# Mutating a minibinder against an HPt domain

The starting design is a 67-residue helical minibinder that lies against a largely helical surface of an HPt domain-containing protein from Gammaproteobacteria.

Target sequence: MCSSTHWEIRSGWPLIGALGILRPDYSGICPKGGQPAMSEALKDIDPDVQLNLRDLMQDDYRLLVDTFLADAAKRMMQLAQSLDSADWESFRQAAHSFKGSCGNMGAQALQQACSEAESAALSADATAARQAYQDLRRLFLRAEMALTH

Starting binder sequence: SPEEERAELLREARREIRRLLELIREARRNPDPEAPEDAFDELTEEMSATLRRLLSGERSIAEALDA

Predicted structure:
């Protein structure tokens, strides 16, 4: 119920868990018994995280978004340069840092692609790293569109 | 009360994140190519720590997405 209420930070409700995790599903619709539902899809930007961040940051939310996008563009350049020079430690470090900020912003698909890039660097797997970088390029554009729309 | 303690933690967290955003804003106005680029990393870590503190004992959406 109560999904109409935006976050209740002042009442001690979880910042991100306002999805009603503590609310039992009132319907007997759990016949799937734990099969992944459509909620398993990785989102470009998780709208619940975005709503929580807007409420937490208030007037500073736009600065947070702008700062994230600028940092992300810089990380994408570092990834491209490291990939071209096969500098796997620099590639790993850029992917690791980008993964953390993606997680905080709710950029689920980007976060997963950063994890794949980090793994490729740890294995020095140039083919996997290039594929992960290509995925990051596509997903960054989608996340940027979602955050600026 | 637990609700008041949580609200105070949220206010403290917002204050710290705002401080880091202001530092980043100032660095953007006066860019120094020799300055270390760690202010956004600090912001990222502070947000993660804040979410862990506020959601302790309960999985956050961010933690679920990291799995």
């Amino acid at each position: 119920m109560c999904s109409s209420t935006h976050w209740e930070i002042r009442s001690g409700w979880p910042l991100i868990g306002a999805l009603g995790i503590l609310r039992p599903d009132y319907s007997g619709i759990c016949p799937k018994g734990g099969q992944p539902a459509m909620s398993e899809a990785l989102k470009d930007i998780d709208p619940d995280v975005q709503l929580n961040l807007r409420d937490l940051m208030q007037d500073d939310y736009r600065l947070l978004v702008d700062t994230f996008l600028a940092d992300a563009a810089k990380r994408m350049m570092q990834l491209a340069q490291s990939l071209d020079s096969a500098d796997w430690e620099s590639f790993r470090q850029a992917a690791h840092s980008f993964k953390g900020s993606c997680g905080n912003m709710g950029a689920q698909a980007l976060q997963q692609a950063c994890s794949e890039a980090e793994s490729a660097a740890l294995s020095a797997d140039a083919t996997a790293a290039r594929q992960a970088y290509q995925d990051l390029r596509r997903l960054f554009l989608r996340a940027e569109m979602a955050l600026t729309h | 009360s637990p609700e008041e303690e949580r609200a105070e933690l949220l206010r403290e967290a917002r204050r710290e994140i705002r401080r880091l955003l202001e530092l980043i804003r100032e660095a953007r106005r006066n860019p120094d190519p020799e300055a270390p680029e760690d202010a956004f990393d600090e912001l990222t870590e502070e947000m993660s720590a804040t979410l862990r503190r506020l959601l302790s004992g309960e999985r956050s959406i961010a933690e679920a997405l990291d799995a």

The binder's first helix runs along the target from Leu56 to Thr67, pairing the nonpolar Ile17, Leu21 and Ile24 with the polar contacts of Arg14 and Arg18. Its second helix, from Phe40 to Ser48, reaches toward the target's Asp71, Arg75, Ser101 and Asn104.

All structures here are computed, and each verdict rests on a predicted score for the interface, not on a measured affinity. Every variant is made from the working design, the best so far, and compared with it.

## S48R

Ser48, on the binder's second helix, forms a hydrogen bond with the target's Asn104. What happens when it becomes a long, positively charged arginine?

Predicted affinity decreases, and the variant cannot be placed reliably on the target. Serine makes its bond at short range, so arginine probably overshoots the partner or crowds the surface around it.

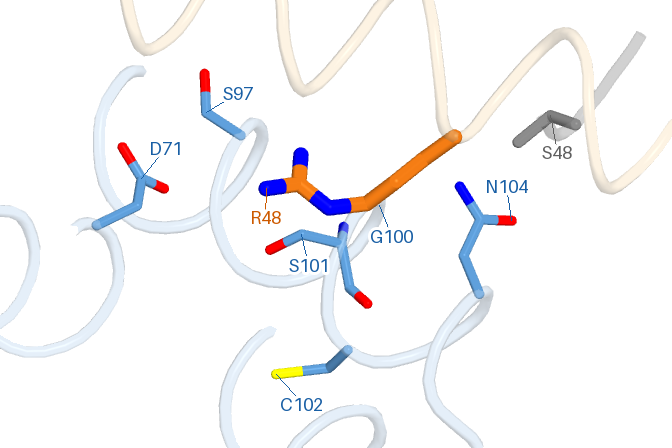
S48R near the target's Ser101 and Asn104, with the variant laid onto the earlier pose, the old side chain in gray, the new one in orange and target residues in blue. Only one of the repeated predictions is pictured each time, with dashes for its possible hydrogen bonds; the text counts only contacts that most of the models share.

## R25K

Arg25, on the binder's first helix, only grazes the target's Leu63. Does it matter if lysine carries the charge?

Predicted binding is essentially unchanged. The binder moves somewhat and Lys25 rests against Leu63. Both side chains offer a flexible carbon chain with a positive tip, which may explain why they serve about equally. The working design keeps arginine.

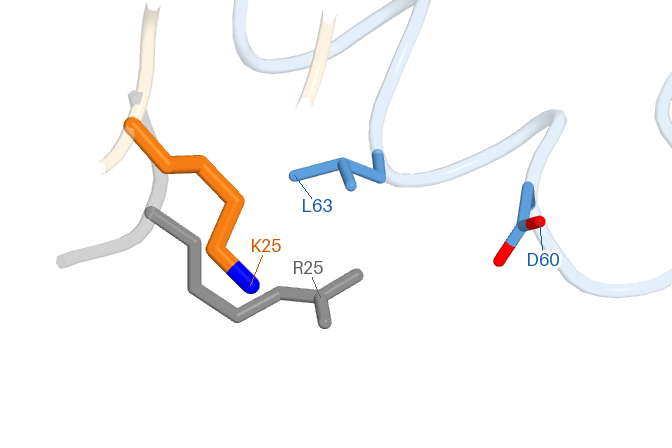
R25K beside the target's Asp60 and Leu63.

## R18Y

Arg18, on the binder's first helix, lies against the target's Asp60 and forms a salt bridge with it. How does tyrosine fare there?

Computed binding goes down, leaving no dependable model of the complex. Tyrosine can donate a hydrogen bond but has no positive charge, so losing the salt bridge is the likely cost.

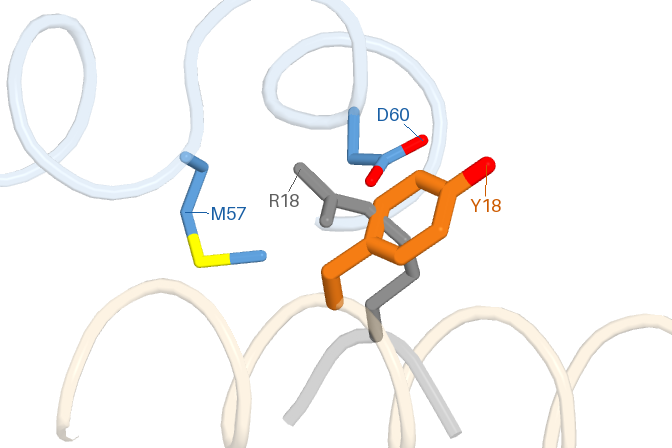
R18Y near the target's Met57 and Asp60, with the variant laid onto the earlier pose.

## L21R

Leu21, in the middle of the binder's first helix, nestles against the target's Leu63 and Leu64. What does arginine do in its place?

The mutation is predicted to be harmful, and the binder's position becomes uncertain. Leucines pack well together away from water, whereas burying a charged group among them is probably costly, even with the target's Asp60 nearby.

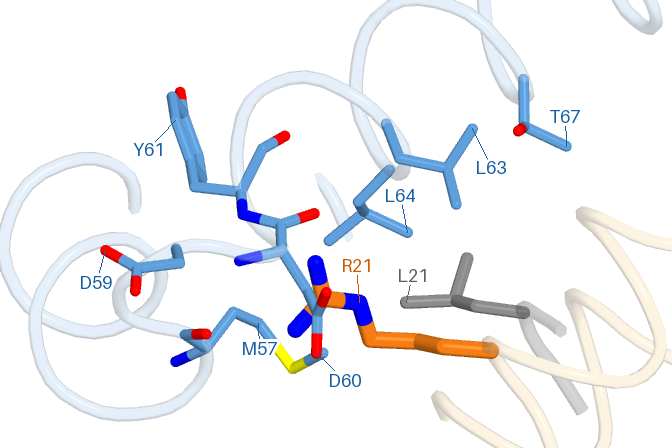
L21R among the target's Asp60, Leu63, Leu64 and Thr67, with the variant laid onto the earlier pose.

## R28Q

Arg28, late in the binder's first helix, brushes the target's Asp66 and Thr67. What follows from a change to neutral glutamine?

This variant is about level with the working design by the score, and is not adopted. The binder takes a different pose, with Gln28 against the target's Ala70. The arginine's charge apparently contributes little, despite the neighboring aspartate.

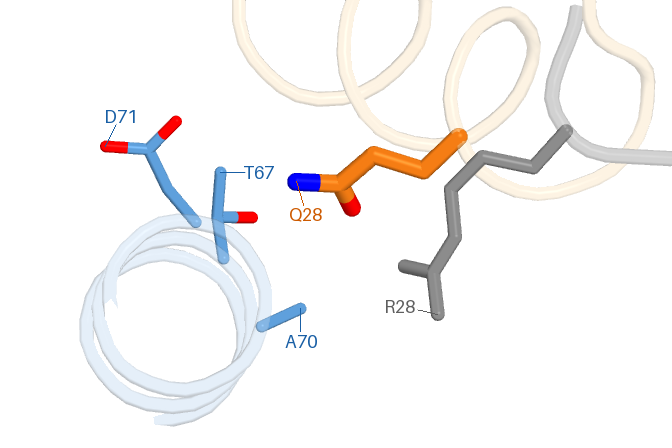
R28Q near the target's Thr67, Ala70 and Asp71, with the old binder laid onto the new pose.

## E37N/M47F

On the binder's second helix, Glu37 has no consistent partner, while Met47 touches the target's Leu64 and Asn104. What is the effect of asparagine at 37 together with phenylalanine at 47?

Predicted binding is reduced, and no convincing pose emerges. A rigid ring may fit poorly where flexible methionine adapts to the surface. Removing the charge at 37 could also matter, and this variant cannot separate the two.

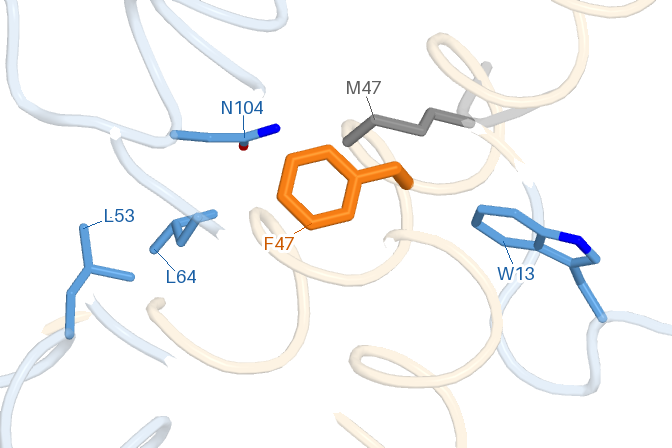
M47F near the target's Leu53, Leu64 and Asn104.

## T44D

Thr44, on the binder's second helix, sits against the target's Gly100 and Ser101 and has a backbone hydrogen bond to Asn104. How does aspartate compare?

It is inferior by the score, and the modelled complex is unreliable. These target residues offer close contact but no positive charge, so a carboxylate would probably lose water without adequate compensation.

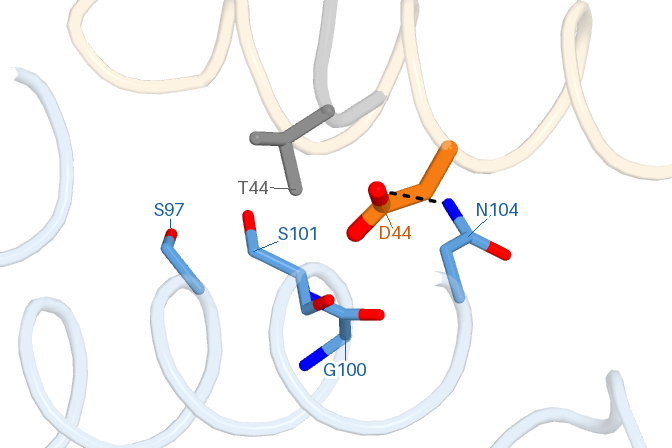
T44D beside the target's Ser97, Gly100, Ser101 and Asn104.

## L10F/R18E

On the binder's first helix, Leu10 lightly contacts the target's Leu56, and Arg18 pairs with Asp60. What comes of enlarging the first to phenylalanine and reversing the charge of the second?

Predicted affinity falls, with no clear placement for the binder. Glutamate would put a negative charge beside Asp60, turning attraction into repulsion. That reading agrees with R18Y, although the phenylalanine's share is unknown.

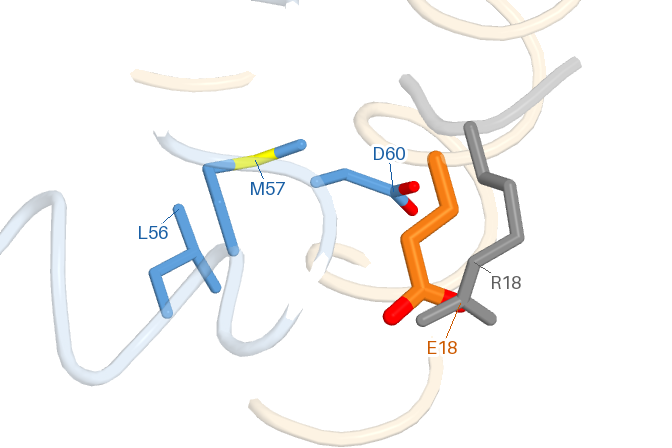
R18E near the target's Leu56, Met57 and Asp60, with the variant laid onto the earlier pose.

## F40K

Phe40, on the binder's second helix, spreads across the target's Thr67, Phe68, Asp71 and Ser101. How does lysine perform on this mixed surface?

Computed binding drops, and the prediction settles on no trustworthy pose. Lysine might in principle pair with Asp71, but it probably cannot replace the ring's broad packing, and its charge would lie near the target's Lys74.

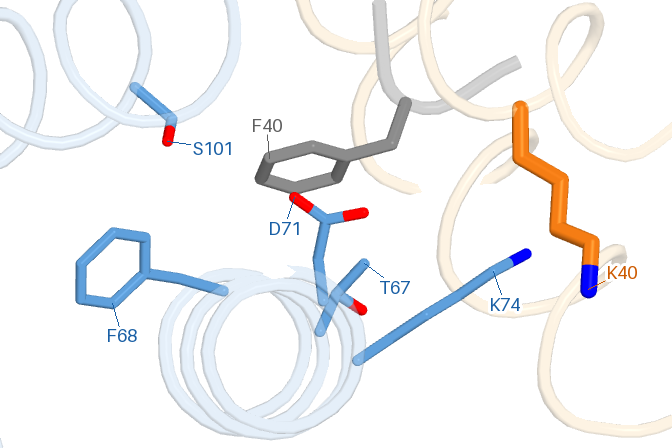
F40K near the target's Thr67, Phe68, Asp71, Lys74 and Ser101, with the variant laid onto the earlier pose.

## I24T

Ile24, on the binder's first helix, leans on the target's Thr67. What happens with threonine, which is similarly branched but smaller and more polar?

Predicted affinity increases, and I24T enters the working design. Thr24 itself only skims Thr67, but the binder repositions. Its Arg14 gains a hydrogen bond to the backbone of the target's Asp55, and its Ile17 reaches Leu56. Less favorably, the binder's Asp41 approaches the like-charged Asp71. The benefit may come from letting the helix settle differently, since the local contact does not explain it.

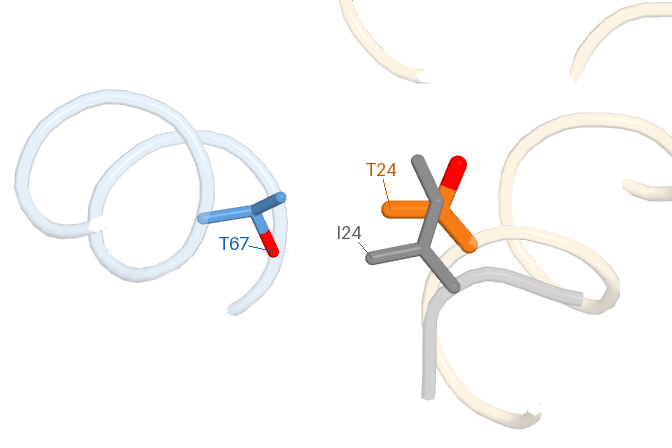
I24T beside the target's Thr67.

## M47Q

In the working design, the binder's Met47 now lies against the target's Leu53 and Leu64. What does glutamine, of similar length, do here?

Predicted binding is sharply reduced, and the binder has no well-defined position. An amide between two leucines would lack hydrogen-bond partners, which suggests that methionine's nonpolar character matters greatly. E37N/M47F hints that shape matters too.

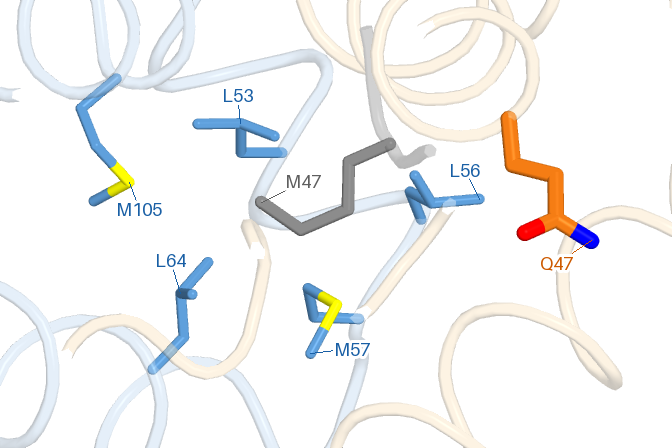
M47Q among the target's Leu53, Leu56, Met57, Leu64 and Met105, with the variant laid onto the earlier pose.

## R25Q

The binder's Arg25 now rests on the target's Leu63. How does glutamine fare at this position?

Computed binding goes up, and the mutation is carried forward. Gln25 keeps the Leu63 contact and adds a hydrogen bond to the target's Thr67. Neither arginine nor the earlier lysine shows that bond, so a shorter side chain with a well-placed amide is the likely advantage.

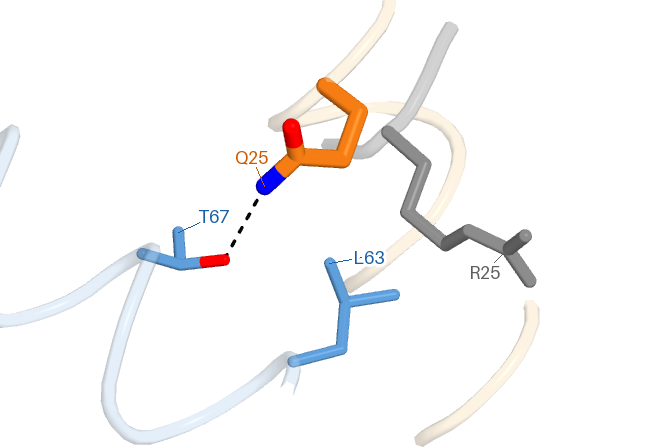
R25Q beside the target's Leu63 and Thr67.

## R14K

Arg14, on the binder's first helix, forms hydrogen bonds with the backbone of the target's Asp55 and Leu56 and lies against Leu56 and Gln58. What changes with lysine?

Predicted affinity decreases steeply, and no reliable pose is found. Arginine's flat guanidinium group can bridge neighboring backbone carbonyls. Lysine's compact charge probably cannot do the same, and may be left poorly satisfied against the target. Keeping the charge is not enough in this pose.

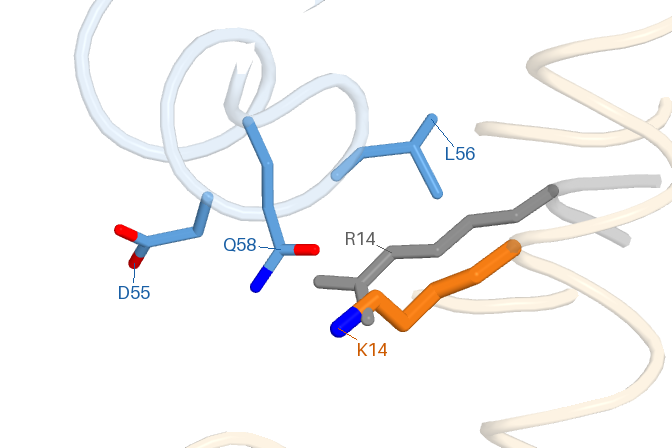
R14K near the target's Asp55, Leu56 and Gln58, with the variant laid onto the earlier pose.

## R28F/L43Y/L55F

The binder's Arg28 now touches the target's Ala70. Leu43, on the second helix, grazes the target's Leu64, and Leu55, in the following loop, grazes Asn52. What happens when all three become aromatic?

The combination is predicted to be helpful, and all three join the working design. Phe28 covers the target's Ala70, Asp71 and Lys74, and Phe55 meets Asn52 and Leu56. Tyr43 makes only light contact with Leu64, Thr67 and Phe68.

The binder also shifts, bringing its Leu10 onto the target's Leu56, its Arg14 onto Met57 and its Leu21 onto Leu64. Arg14 gives up its backbone hydrogen bonds and its packing against Gln58. Broader nonpolar contact plausibly outweighs those losses, but no single mutation can be credited.

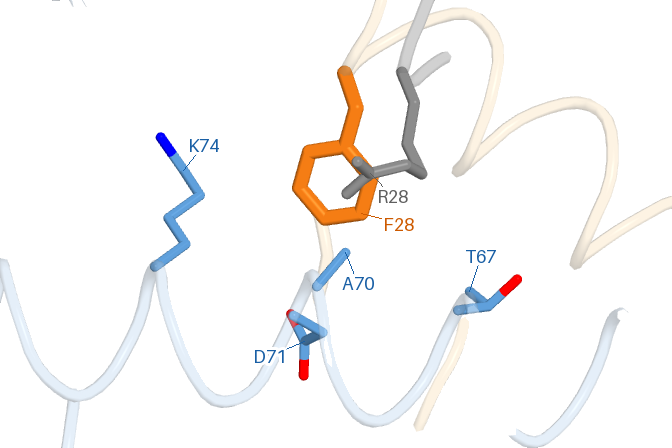
R28F near the target's Thr67, Ala70, Asp71 and Lys74.

## T44N/T50I

The binder's Thr44 still contacts the target's Gly100 and Ser101, with its backbone bond to Asn104. Thr50, farther along the second helix, has no lasting contact with the target. How do asparagine at 44 and isoleucine at 50 fare together?

Predicted binding is improved, and both are retained. Asn44 keeps the Ser101 contact and the backbone bond, while Ile50 stays clear of the target, so the contacts do not explain the gain. Asparagine is close to aspartate in shape, which suggests that charge is the problem in T44D, though the backgrounds differ.

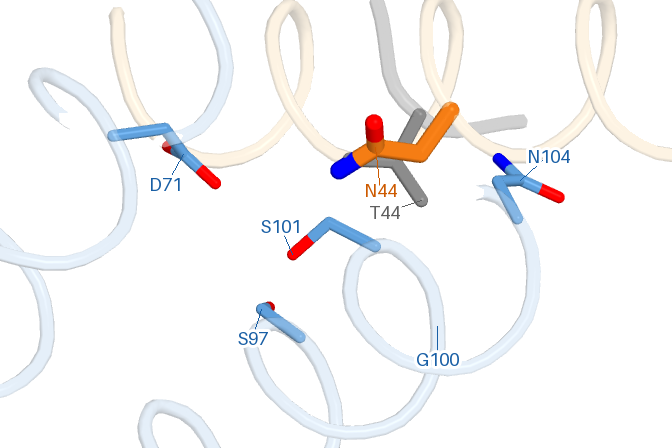
T44N beside the target's Ser97, Gly100, Ser101 and Asn104.

## L10A/P33S

The binder's Leu10 now sits against the target's Leu56, while Pro33, in the loop between the first two helices, has no regular partner. What results from alanine at 10 and serine at 33?

The pair is inferior by the score. Ala10 scarcely reaches Leu56, Ser33 remains away from the target, and the binder moves, losing the salt bridge between its Asp41 and the target's Arg75. Reduced packing or a more flexible loop could each be responsible.

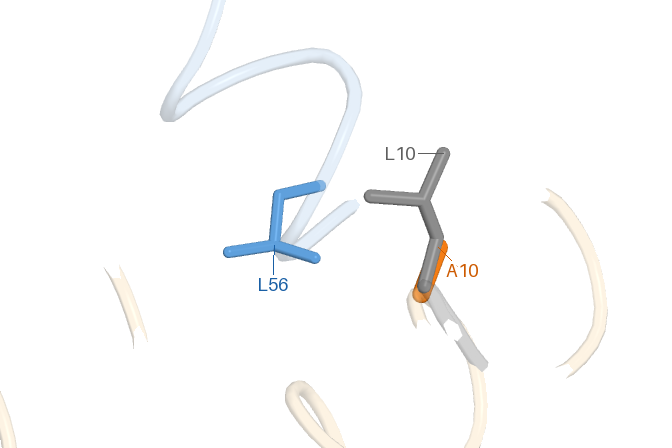
L10A beside the target's Leu56, with the old binder laid onto the new pose.

## I17L

Ile17, on the binder's first helix, contacts the target's Met57. Does its isomer leucine behave differently?

Computed binding goes down, even though Leu17 touches both Leu56 and Met57. The contacts alone do not account for this. Branching next to the backbone, which leucine lacks, may give a better fit.

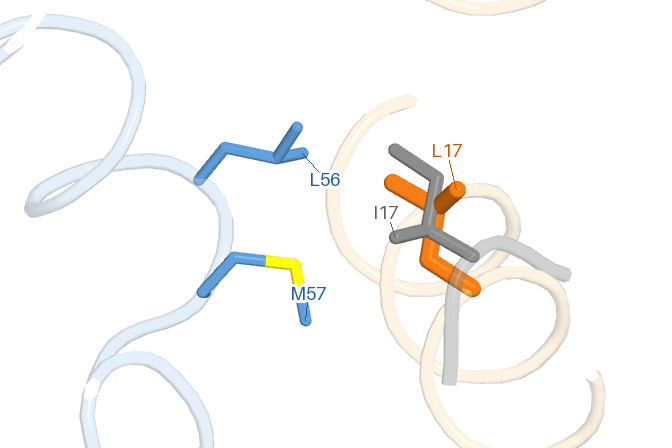
I17L beside the target's Leu56 and Met57.

## R14M/I17V/L65G

The binder's Arg14 now lies along the target's Leu56 and Met57 and forms a hydrogen bond with Gln58. Ile17 touches Met57, and Leu65, on the third helix, has no persistent contact. What do methionine, valine and glycine at these respective positions do together?

The set is predicted to be harmless but brings no clear gain, so it is not kept. Met14 preserves the packing without the hydrogen bond, Val17 still meets Met57, and Gly65 stays off the target.

As the binder shifts, its Phe40 trades the target's Lys74 for Phe68 and Ser101, and its Asp38 nears the like-charged Asp71. The binder's Asp41 loses a hydrogen bond to Ser97, and its Leu51 leaves Leu53. Compensating effects are possible, but position 14 seems able to work through packing alone in this pose, and valine shares isoleucine's branching.

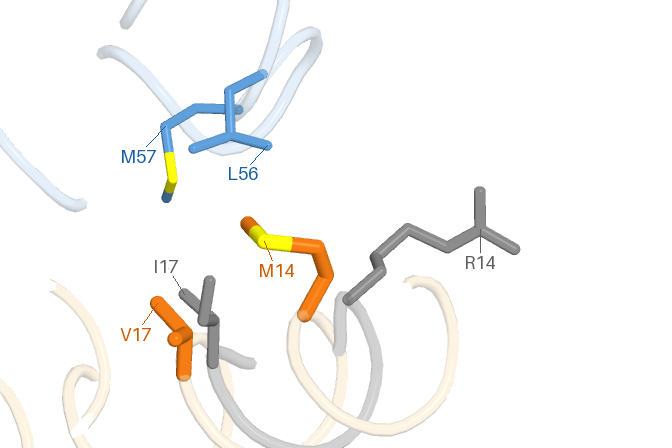
R14M and I17V near the target's Leu56 and Met57, with the old binder laid onto the new pose.

## The resulting design

The best design overall carries I24T/R25Q/R28F/L43Y/T44N/T50I/L55F. Its predicted binding is far better than that of the starting design, and its interface is modelled with confidence.

Final binder sequence: SPEEERAELLREARREIRRLLELTQEAFRNPDPEAPEDAFDEYNEEMSAILRRLFSGERSIAEALDA

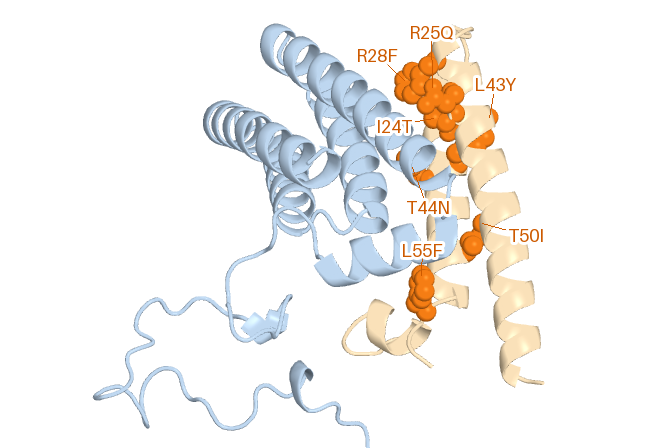
The final complex, with the target in pale blue, the binder in pale orange and side chains that differ from the start as orange spheres.

## What this target wants from a binder

The predictions favor nonpolar cover for the target's Leu53, Leu56, Met57, Leu63 and Leu64. The binder's Ile17, Leu21 and Met47 have the clearest support, with Leu10, Leu51 and Leu54 extending the surface. Phenylalanine is preferred to lysine at binder position 40, and aromatics at 28, 43 and 55 are favored as a group.

Around this patch, the predictions favor specific polar partners: the binder's Arg18 for the target's Asp60, and Gln25 with the small Thr24 beside Thr67. Small, neutral side chains at binder positions 44 and 48 suit the surface near Ser101 and Asn104. The binder's Glu37 and Asp41 complement the target's positive Lys74 and Arg75 in the final model, though neither is tested alone. Position 14 takes arginine, or possibly methionine, along the target's Leu56 and Met57.

The predictions disfavor arginine at binder positions 21 and 48, glutamine at 47, aspartate at 44 and loss of the positive charge at 18. Even the conservative R14K and I17L lower computed binding, so a similar side chain is no guarantee of a similar fit.